# Side-chain chemistry of a nanobody against a helix-and-sheet site

A site built from a helix beside a sheet, with greasy and polar side chains interspersed, poses a chemical problem: a binder must cover the hydrocarbon without stripping polar groups of their partners. The target here is late endosomal/lysosomal adaptor and MAPK and MTOR activator 5 from Mucorales, possibly a single domain of it. All structures and binding effects are computed, not measured.

Target sequence: METELNTTLDNIAGKDGVKGVLIADTAGLCLGSRGIASPESAPFITSVASASRSLQQEPSETDPTITIDYGNSKVIIRNHTGFALAVYF

Starting nanobody (VHH): QVQLVESGGGLVQPGGSLRLSCAASGFSFQFYSMTWVRQAPGKGPEWIADILDGRTIYRDDSTKGRFTISRDNAKNTLYLQMTSLKPEDTALYYCTADFGSEPGGFENADYRGPGTQVTVSS

The predicted pose of the binder on its target:
Amino acid sequence: METELNTTLDNIAGKDGVKGVLIADTAGLCLGSRGIASPESAPFITSVASASRSLQQEPSETDPTITIDYGNSKVIIRNHTGFALAVYF
Amino acid sequence: QVQLVESGGGLVQPGGSLRLSCAASGFSFQFYSMTWVRQAPGKGPEWIADILDGRTIYRDDSTKGRFTISRDNAKNTLYLQMTSLKPEDTALYYCTADFGSEPGGFENADYRGPGTQVTVSS
Repeated sequence: METELNTTLDNIAGKDGVKGVLIADTAGLCLGSRGIASPESAPFITSVASASRSLQQEPSETDPTITIDYGNSKVIIRNHTGFALAVYF
Repeated sequence: QVQLVESGGGLVQPGGSLRLSCAASGFSFQFYSMTWVRQAPGKGPEWIADILDGRTIYRDDSTKGRFTISRDNAKNTLYLQMTSLKPEDTALYYCTADFGSEPGGFENADYRGPGTQVTVSS
């Protein structure tokens, strides 16, 4: 049975320019991945997402989006309630 | 089996209020930017507001302050609370879901609902 998570991963992985996608839970467990995104990266993705929240000066509502630009490639990490999403370009 | 189904439209008198809902299924709702768009006959689409991760962006000055976008990720539902309705608010209102690296970043939505008609008339 195909899950809503798999549908979402396939949709994201199919977007122009996307080389990989990974969803991690708050414990650093890979919930799913596509393309060049290695499941072993999940703990690091979770750690970066968590650390970015700690940089917020206001206990405000908006979680940050993180872009790590390597020049020829980049990783965009978004915080969500209970999850972190990483998209590789 | 992705679905977006709007509801809550109808006929209302000027000055009235309506609350629109957009029920989503078949995808991980929480990862998507959700948008309300309206389109009146013979006019182009008007983007009302976007919402992602509690962050909202209101794009239409004519509805700003009168319309409020919200979502409930536990219920996979997007809402539009409309107040102080005017005849010029008459339109088909539909929701879109878009994944992007940034909130509101893509012009072409990944998913779109069929819409719900709102008619404001005496």

Numbering is sequential along each chain and follows no antibody scheme. Each variant carries mutations in the binder and is built from the running best, initially the starting nanobody.

## R to N at position 55 and F to Q at position 99

R55 in CDR2 rests against target T62, while F99 in CDR3 packs against target I12, K15, R78, L85 and V87. With asparagine and glutamine in their places, the mutant looks like a step backward in the prediction. No reliable pose emerges. Losing the broadly engaged aromatic ring is the likelier cause, though the mutations are not separated.

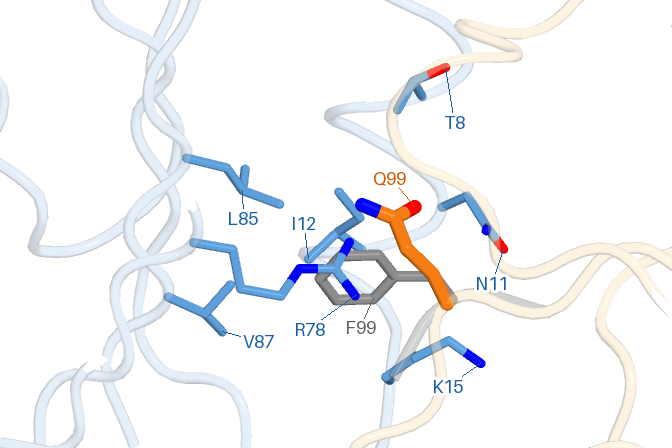
F to Q at position 99, overlaid on the earlier pose near target I12, L85 and V87, with the old side chain gray, the new orange and target residues blue. Dashes in these pictures mark polar contacts in a single prediction; some don't hold up in repeat predictions, and the text doesn't count them.

## G to R at position 26 and Y to S at position 111

The backbone of G26 in CDR1 hydrogen-bonds to target E4, and Y111 in CDR3 grazes target T7 and N11. Applied to the running best, arginine and serine here are predicted to disfavor binding. The binder's placement becomes uncertain, so no salt bridge to target E4 can be assumed. Either mutation might distort its loop.

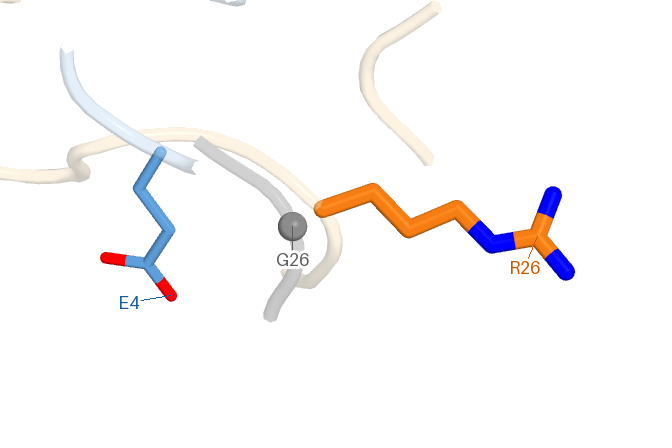
G to R at position 26, beside target E4.

## D to L at position 53

D53 in CDR2 hydrogen-bonds to target H80. Should the binder carry leucine here, its affinity is expected to fall. The new contacts are unresolved, but a leucine side chain cannot hydrogen-bond, which suggests that polarity matters at this position.

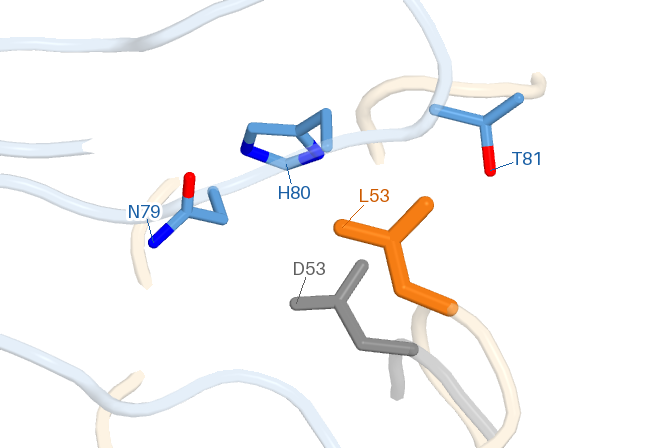
D to L at position 53, with target N79, H80 and T81.

## F to Q at position 27

F27 in CDR1 only brushes target E4 and T8. Set against the running best, the glutamine variant is predicted to bind more weakly, and it lacks a dependable pose. Such faint contacts do not explain the loss; the ring may instead support CDR1 from within.

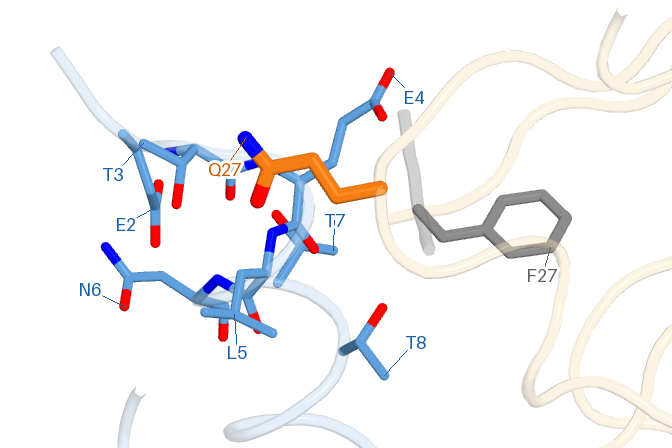
F to Q at position 27, overlaid on the earlier pose near target E4 and T8.

## F to N at position 31

F31 in CDR1 lies against target I23, H80 and F83, and its backbone hydrogen-bonds to target R78. The asparagine mutant looks like a setback in the model. It has no well-defined placement, plausibly because a small amide is a poor cover for this largely nonpolar patch of sheet.

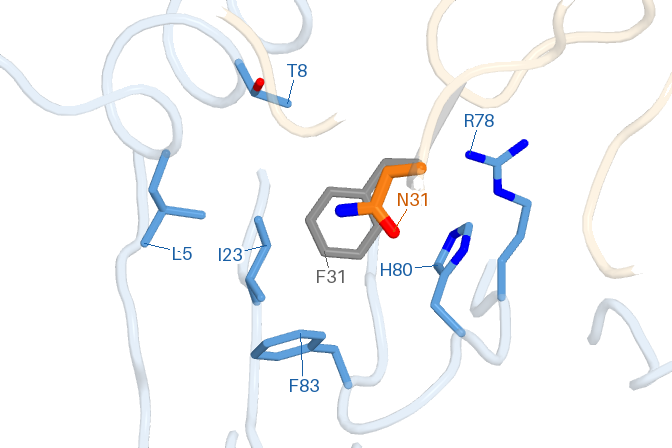
F to N at position 31, overlaid on the earlier pose near target I23, H80 and F83.

## G to D at position 54

G54 in CDR2 has no consistent contact with the target. Applied to the running best, aspartate here is predicted to favor binding, and it is carried forward.

D54 lightly touches target E61, T62, D63 and R78. Elsewhere, binder F31 gains packing with target T8, binder D53 with target H80, and the backbone of binder F99 bonds to target K15. Binder F31 and G100 lose their backbone bonds to target R78, and binder R55 leaves target T62. Attraction to target R78 may help, but with acidic neighbors also close, the gain could equally reflect this wider resettling.

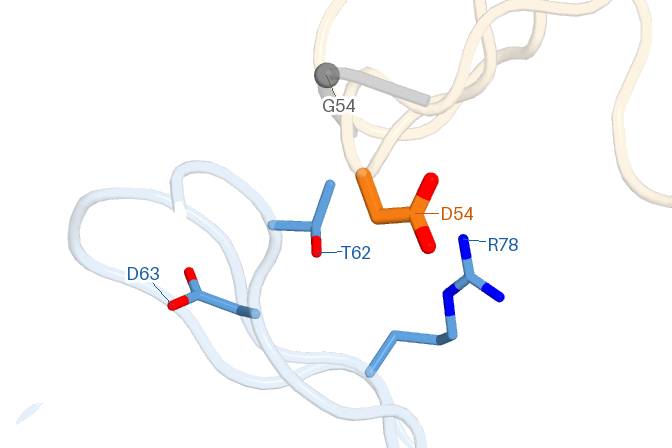
G to D at position 54, with the old binder overlaid on the new pose near target T62, D63 and R78.

## Q to A at position 30 and F to I at position 31

Q30 in CDR1 packs against target H80 and F83 and makes a backbone hydrogen bond to the histidine. Binder F31 now meets target T8, I23, H80, F83 and L85. Should the binder carry alanine and isoleucine here, its predicted affinity rises sharply. Both mutations join the running best.

A30 only skims target H80, while I31 retains target T8, H80 and F83. Smaller nonpolar side chains may let the loop seat more comfortably, but the reduced contacts do not explain so large a gain, and neither mutation can be credited alone.

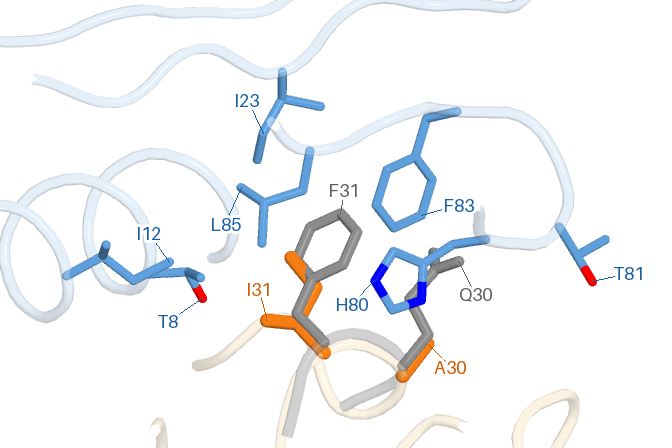
Q to A at position 30 and F to I at position 31, with target T8, H80, F83 and L85.

## D to G at position 53 and Y to L at position 111

D53 now forms a salt bridge with target R78 and leans on target H80, while Y111 remains at the fringe of target T7 and N11. Compared with the running best, the glycine and leucine variant is predicted to bind far more weakly, with no trustworthy pose. Loss of the carboxylate would fit the earlier leucine result at position 53, although position 111 may contribute.

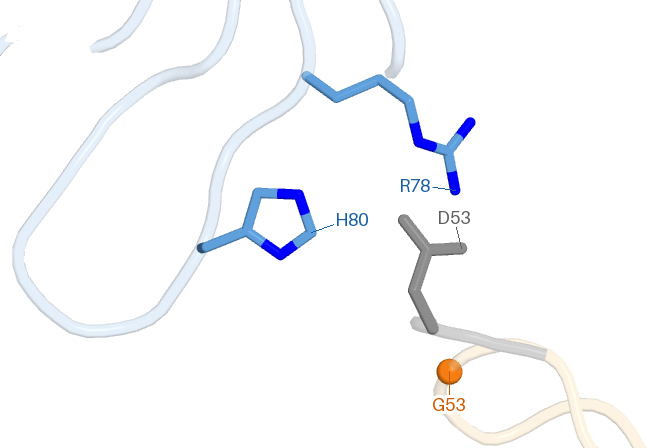
D to G at position 53, overlaid on the earlier pose near target R78 and H80.

## I to S at position 31 and Y to Q at position 32

I31 contacts target T8, H80 and F83; its neighbor Y32 packs against target T8 and hydrogen-bonds to target N11. The serine and glutamine mutant looks like a large step backward in the prediction. Its contacts cannot be assigned. Together, the mutations probably remove too much nonpolar surface from CDR1.

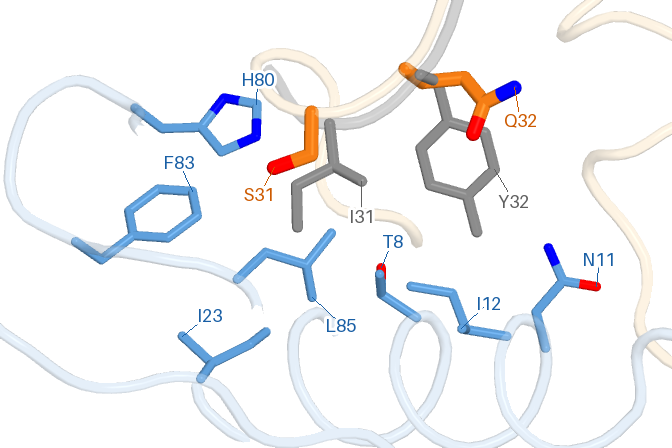
I to S at position 31 and Y to Q at position 32, overlaid on the earlier pose near target T8, N11 and F83.

## G to M at position 26 and F to Y at position 27

G26 bonds through its backbone to target E4, and F27 grazes target E4 and T8. Applied to the running best, methionine and tyrosine strongly disfavor modelled binding and leave the pose uncertain. Both variants that replace G26 suffer, hinting that the loop needs glycine's flexibility, but each carries another mutation.

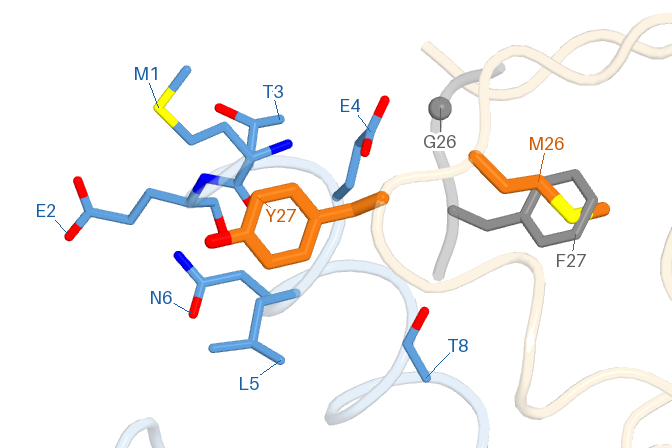
G to M at position 26 and F to Y at position 27, overlaid on the earlier pose near target E4 and T8.

## D to Y at position 110

D110 in CDR3 hydrogen-bonds to target N11 and forms a salt bridge with target K15. Should the binder carry tyrosine here, its affinity is expected to fall steeply. No convincing complex results, probably because a bulky neutral ring cannot replace the charge pair.

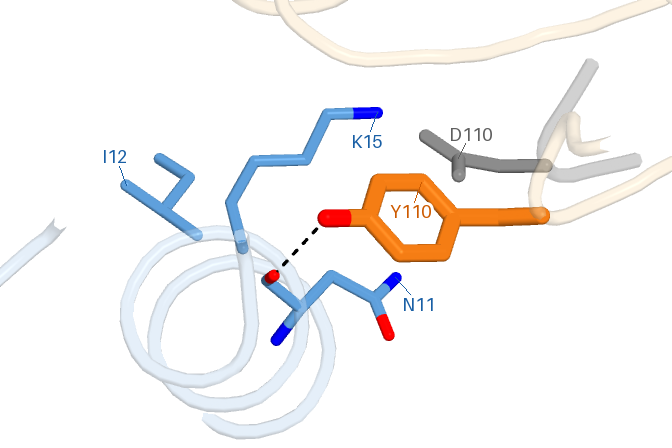
D to Y at position 110, with target N11, I12 and K15.

## S to D at position 28

S28 in CDR1 sits against target T8, hydrogen-bonding to it through both backbone and side chain. Relative to the running best, the aspartate variant is predicted to bind far more weakly. Its geometry is unresolved, but burying a charge near target L5 and F83 would likely be costly.

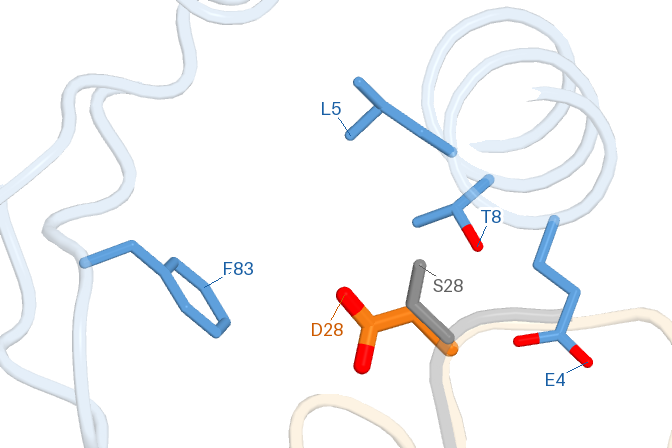
S to D at position 28, with target E4, L5, T8 and F83.

## S to I at position 28

The same serine, hydrogen-bonded to target T8, becomes isoleucine. This mutant looks like an improvement in the prediction and becomes the running best.

I28 keeps the backbone bond and packs against target L5, T8 and F83. Binder I31 gains target L85, while it and binder Y32 cease packing against target T8. Covering nonpolar surface between helix and sheet appears to be worth more than the hydroxyl's hydrogen bond, which also fits the aspartate result.

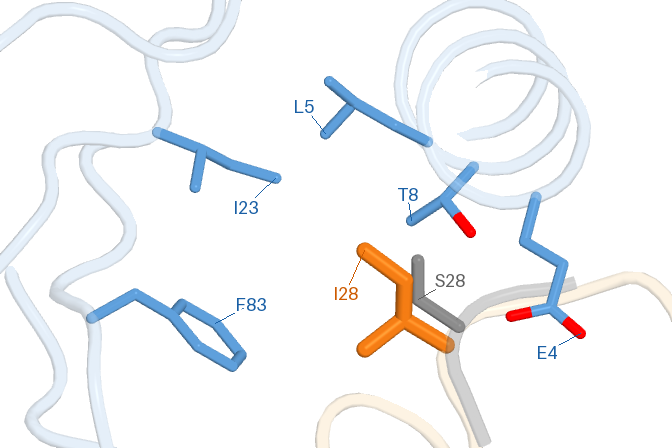
S to I at position 28, with target L5, T8, I23 and F83.

## Y to T at position 32 and Y to F at position 111

Y32 hydrogen-bonds to target N11, and Y111 brushes target T7 and N11. Applied to the running best, threonine and phenylalanine here are predicted to disfavor binding.

T32 makes no stable contact, whereas F111 keeps the same light ones. Binder F99 shifts from target K15, losing its backbone bond, toward target T8 and N11, and binder I31 trades target L85 for T8. The lost bond at position 32 is a plausible cause, though it is not isolated.

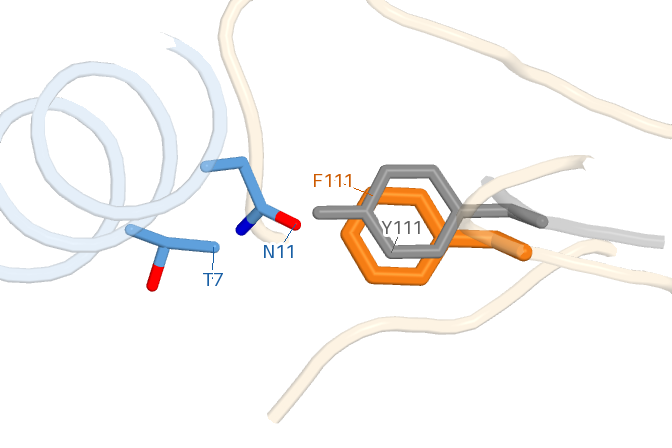
Y to F at position 111, with target T7 and N11.

## F to Y at position 27

F27, at the margin of target E4 and T8, now becomes tyrosine on its own. The variant and the running best are predicted to bind about equally, so phenylalanine stays. Y27 makes the same faint contacts. This tolerance points to methionine at position 26 as the liability in the earlier pair, although the background has since changed at position 28.

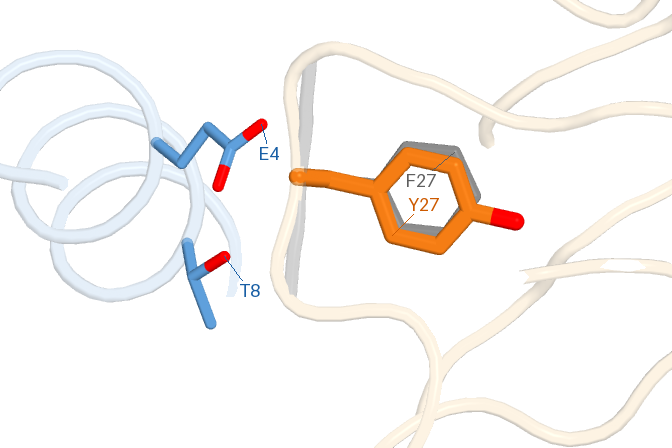
F to Y at position 27, with target E4 and T8.

## F to K at position 27

Lysine replaces the same ring beside target E4 and T8. The mutant looks like a major setback in the model and has no reliable placement. With tyrosine tolerated and glutamine and lysine disfavored, this position seems to need an aromatic ring, perhaps to shape the loop.

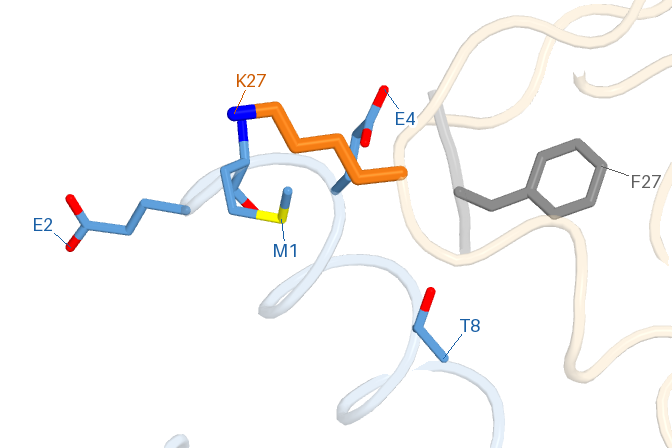
F to K at position 27, overlaid on the earlier pose near target E2, E4 and T8.

## L to R at position 52

L52 in CDR2 has no persistent target contact. Applied to the running best, arginine here is roughly binding-neutral in the prediction and is not retained. R52 likewise finds no partner, which probably explains the indifference.

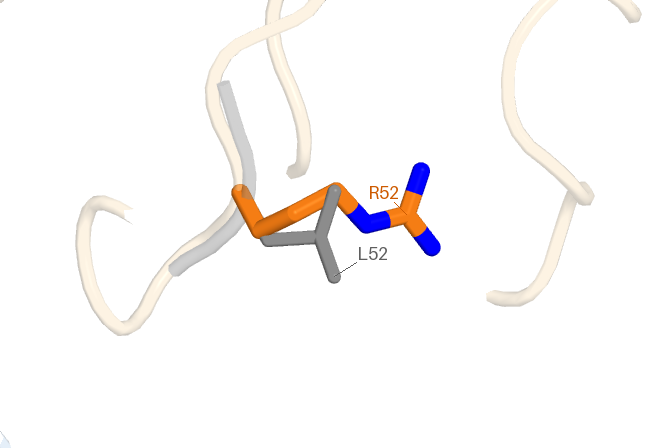
L to R at position 52, with no target residue close enough to draw.

## The resulting design

The best design overall combines S to I at position 28, Q to A at position 30, F to I at position 31 and G to D at position 54. It is predicted to bind far better than the start, with a confidently modelled interface.

Final sequence: QVQLVESGGGLVQPGGSLRLSCAASGFIFAIYSMTWVRQAPGKGPEWIADILDDRTIYRDDSTKGRFTISRDNAKNTLYLQMTSLKPEDTALYYCTADFGSEPGGFENADYRGPGTQVTVSS

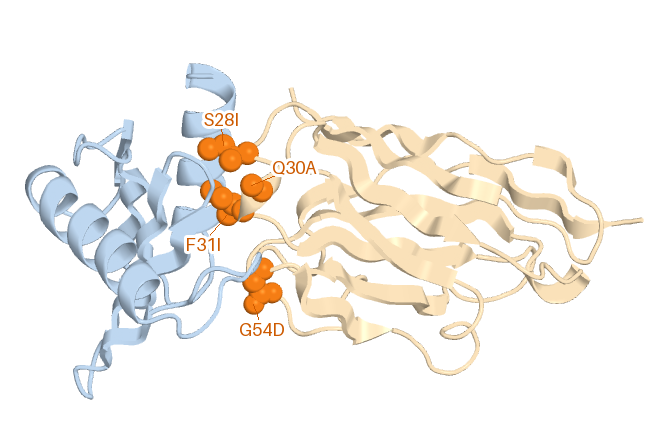
The final complex, with the target pale blue, the binder pale orange and side chains that differ from the start as orange spheres.

The predictions favor a hydrophobic center of three binder residues: I28 against target L5, T8 and F83; I31 against target H80, F83 and L85; and F99 against target I12, K15 and L85. Around it they favor matched polar groups, with binder D53 pairing with target R78, binder D98 and D110 with target K15, and binder Y32 hydrogen-bonding to target N11. In supporting roles, they prefer aspartate at position 54, alanine at 30 alongside I31, an aromatic ring at 27 and probably glycine at 26.

They argue against negative charge at position 28, small polar residues at 31, glutamine or lysine at 27, and removal of the carboxylates at 53 and 110. On the less direct evidence of paired mutations, they also favor keeping the rings at 32 and 99.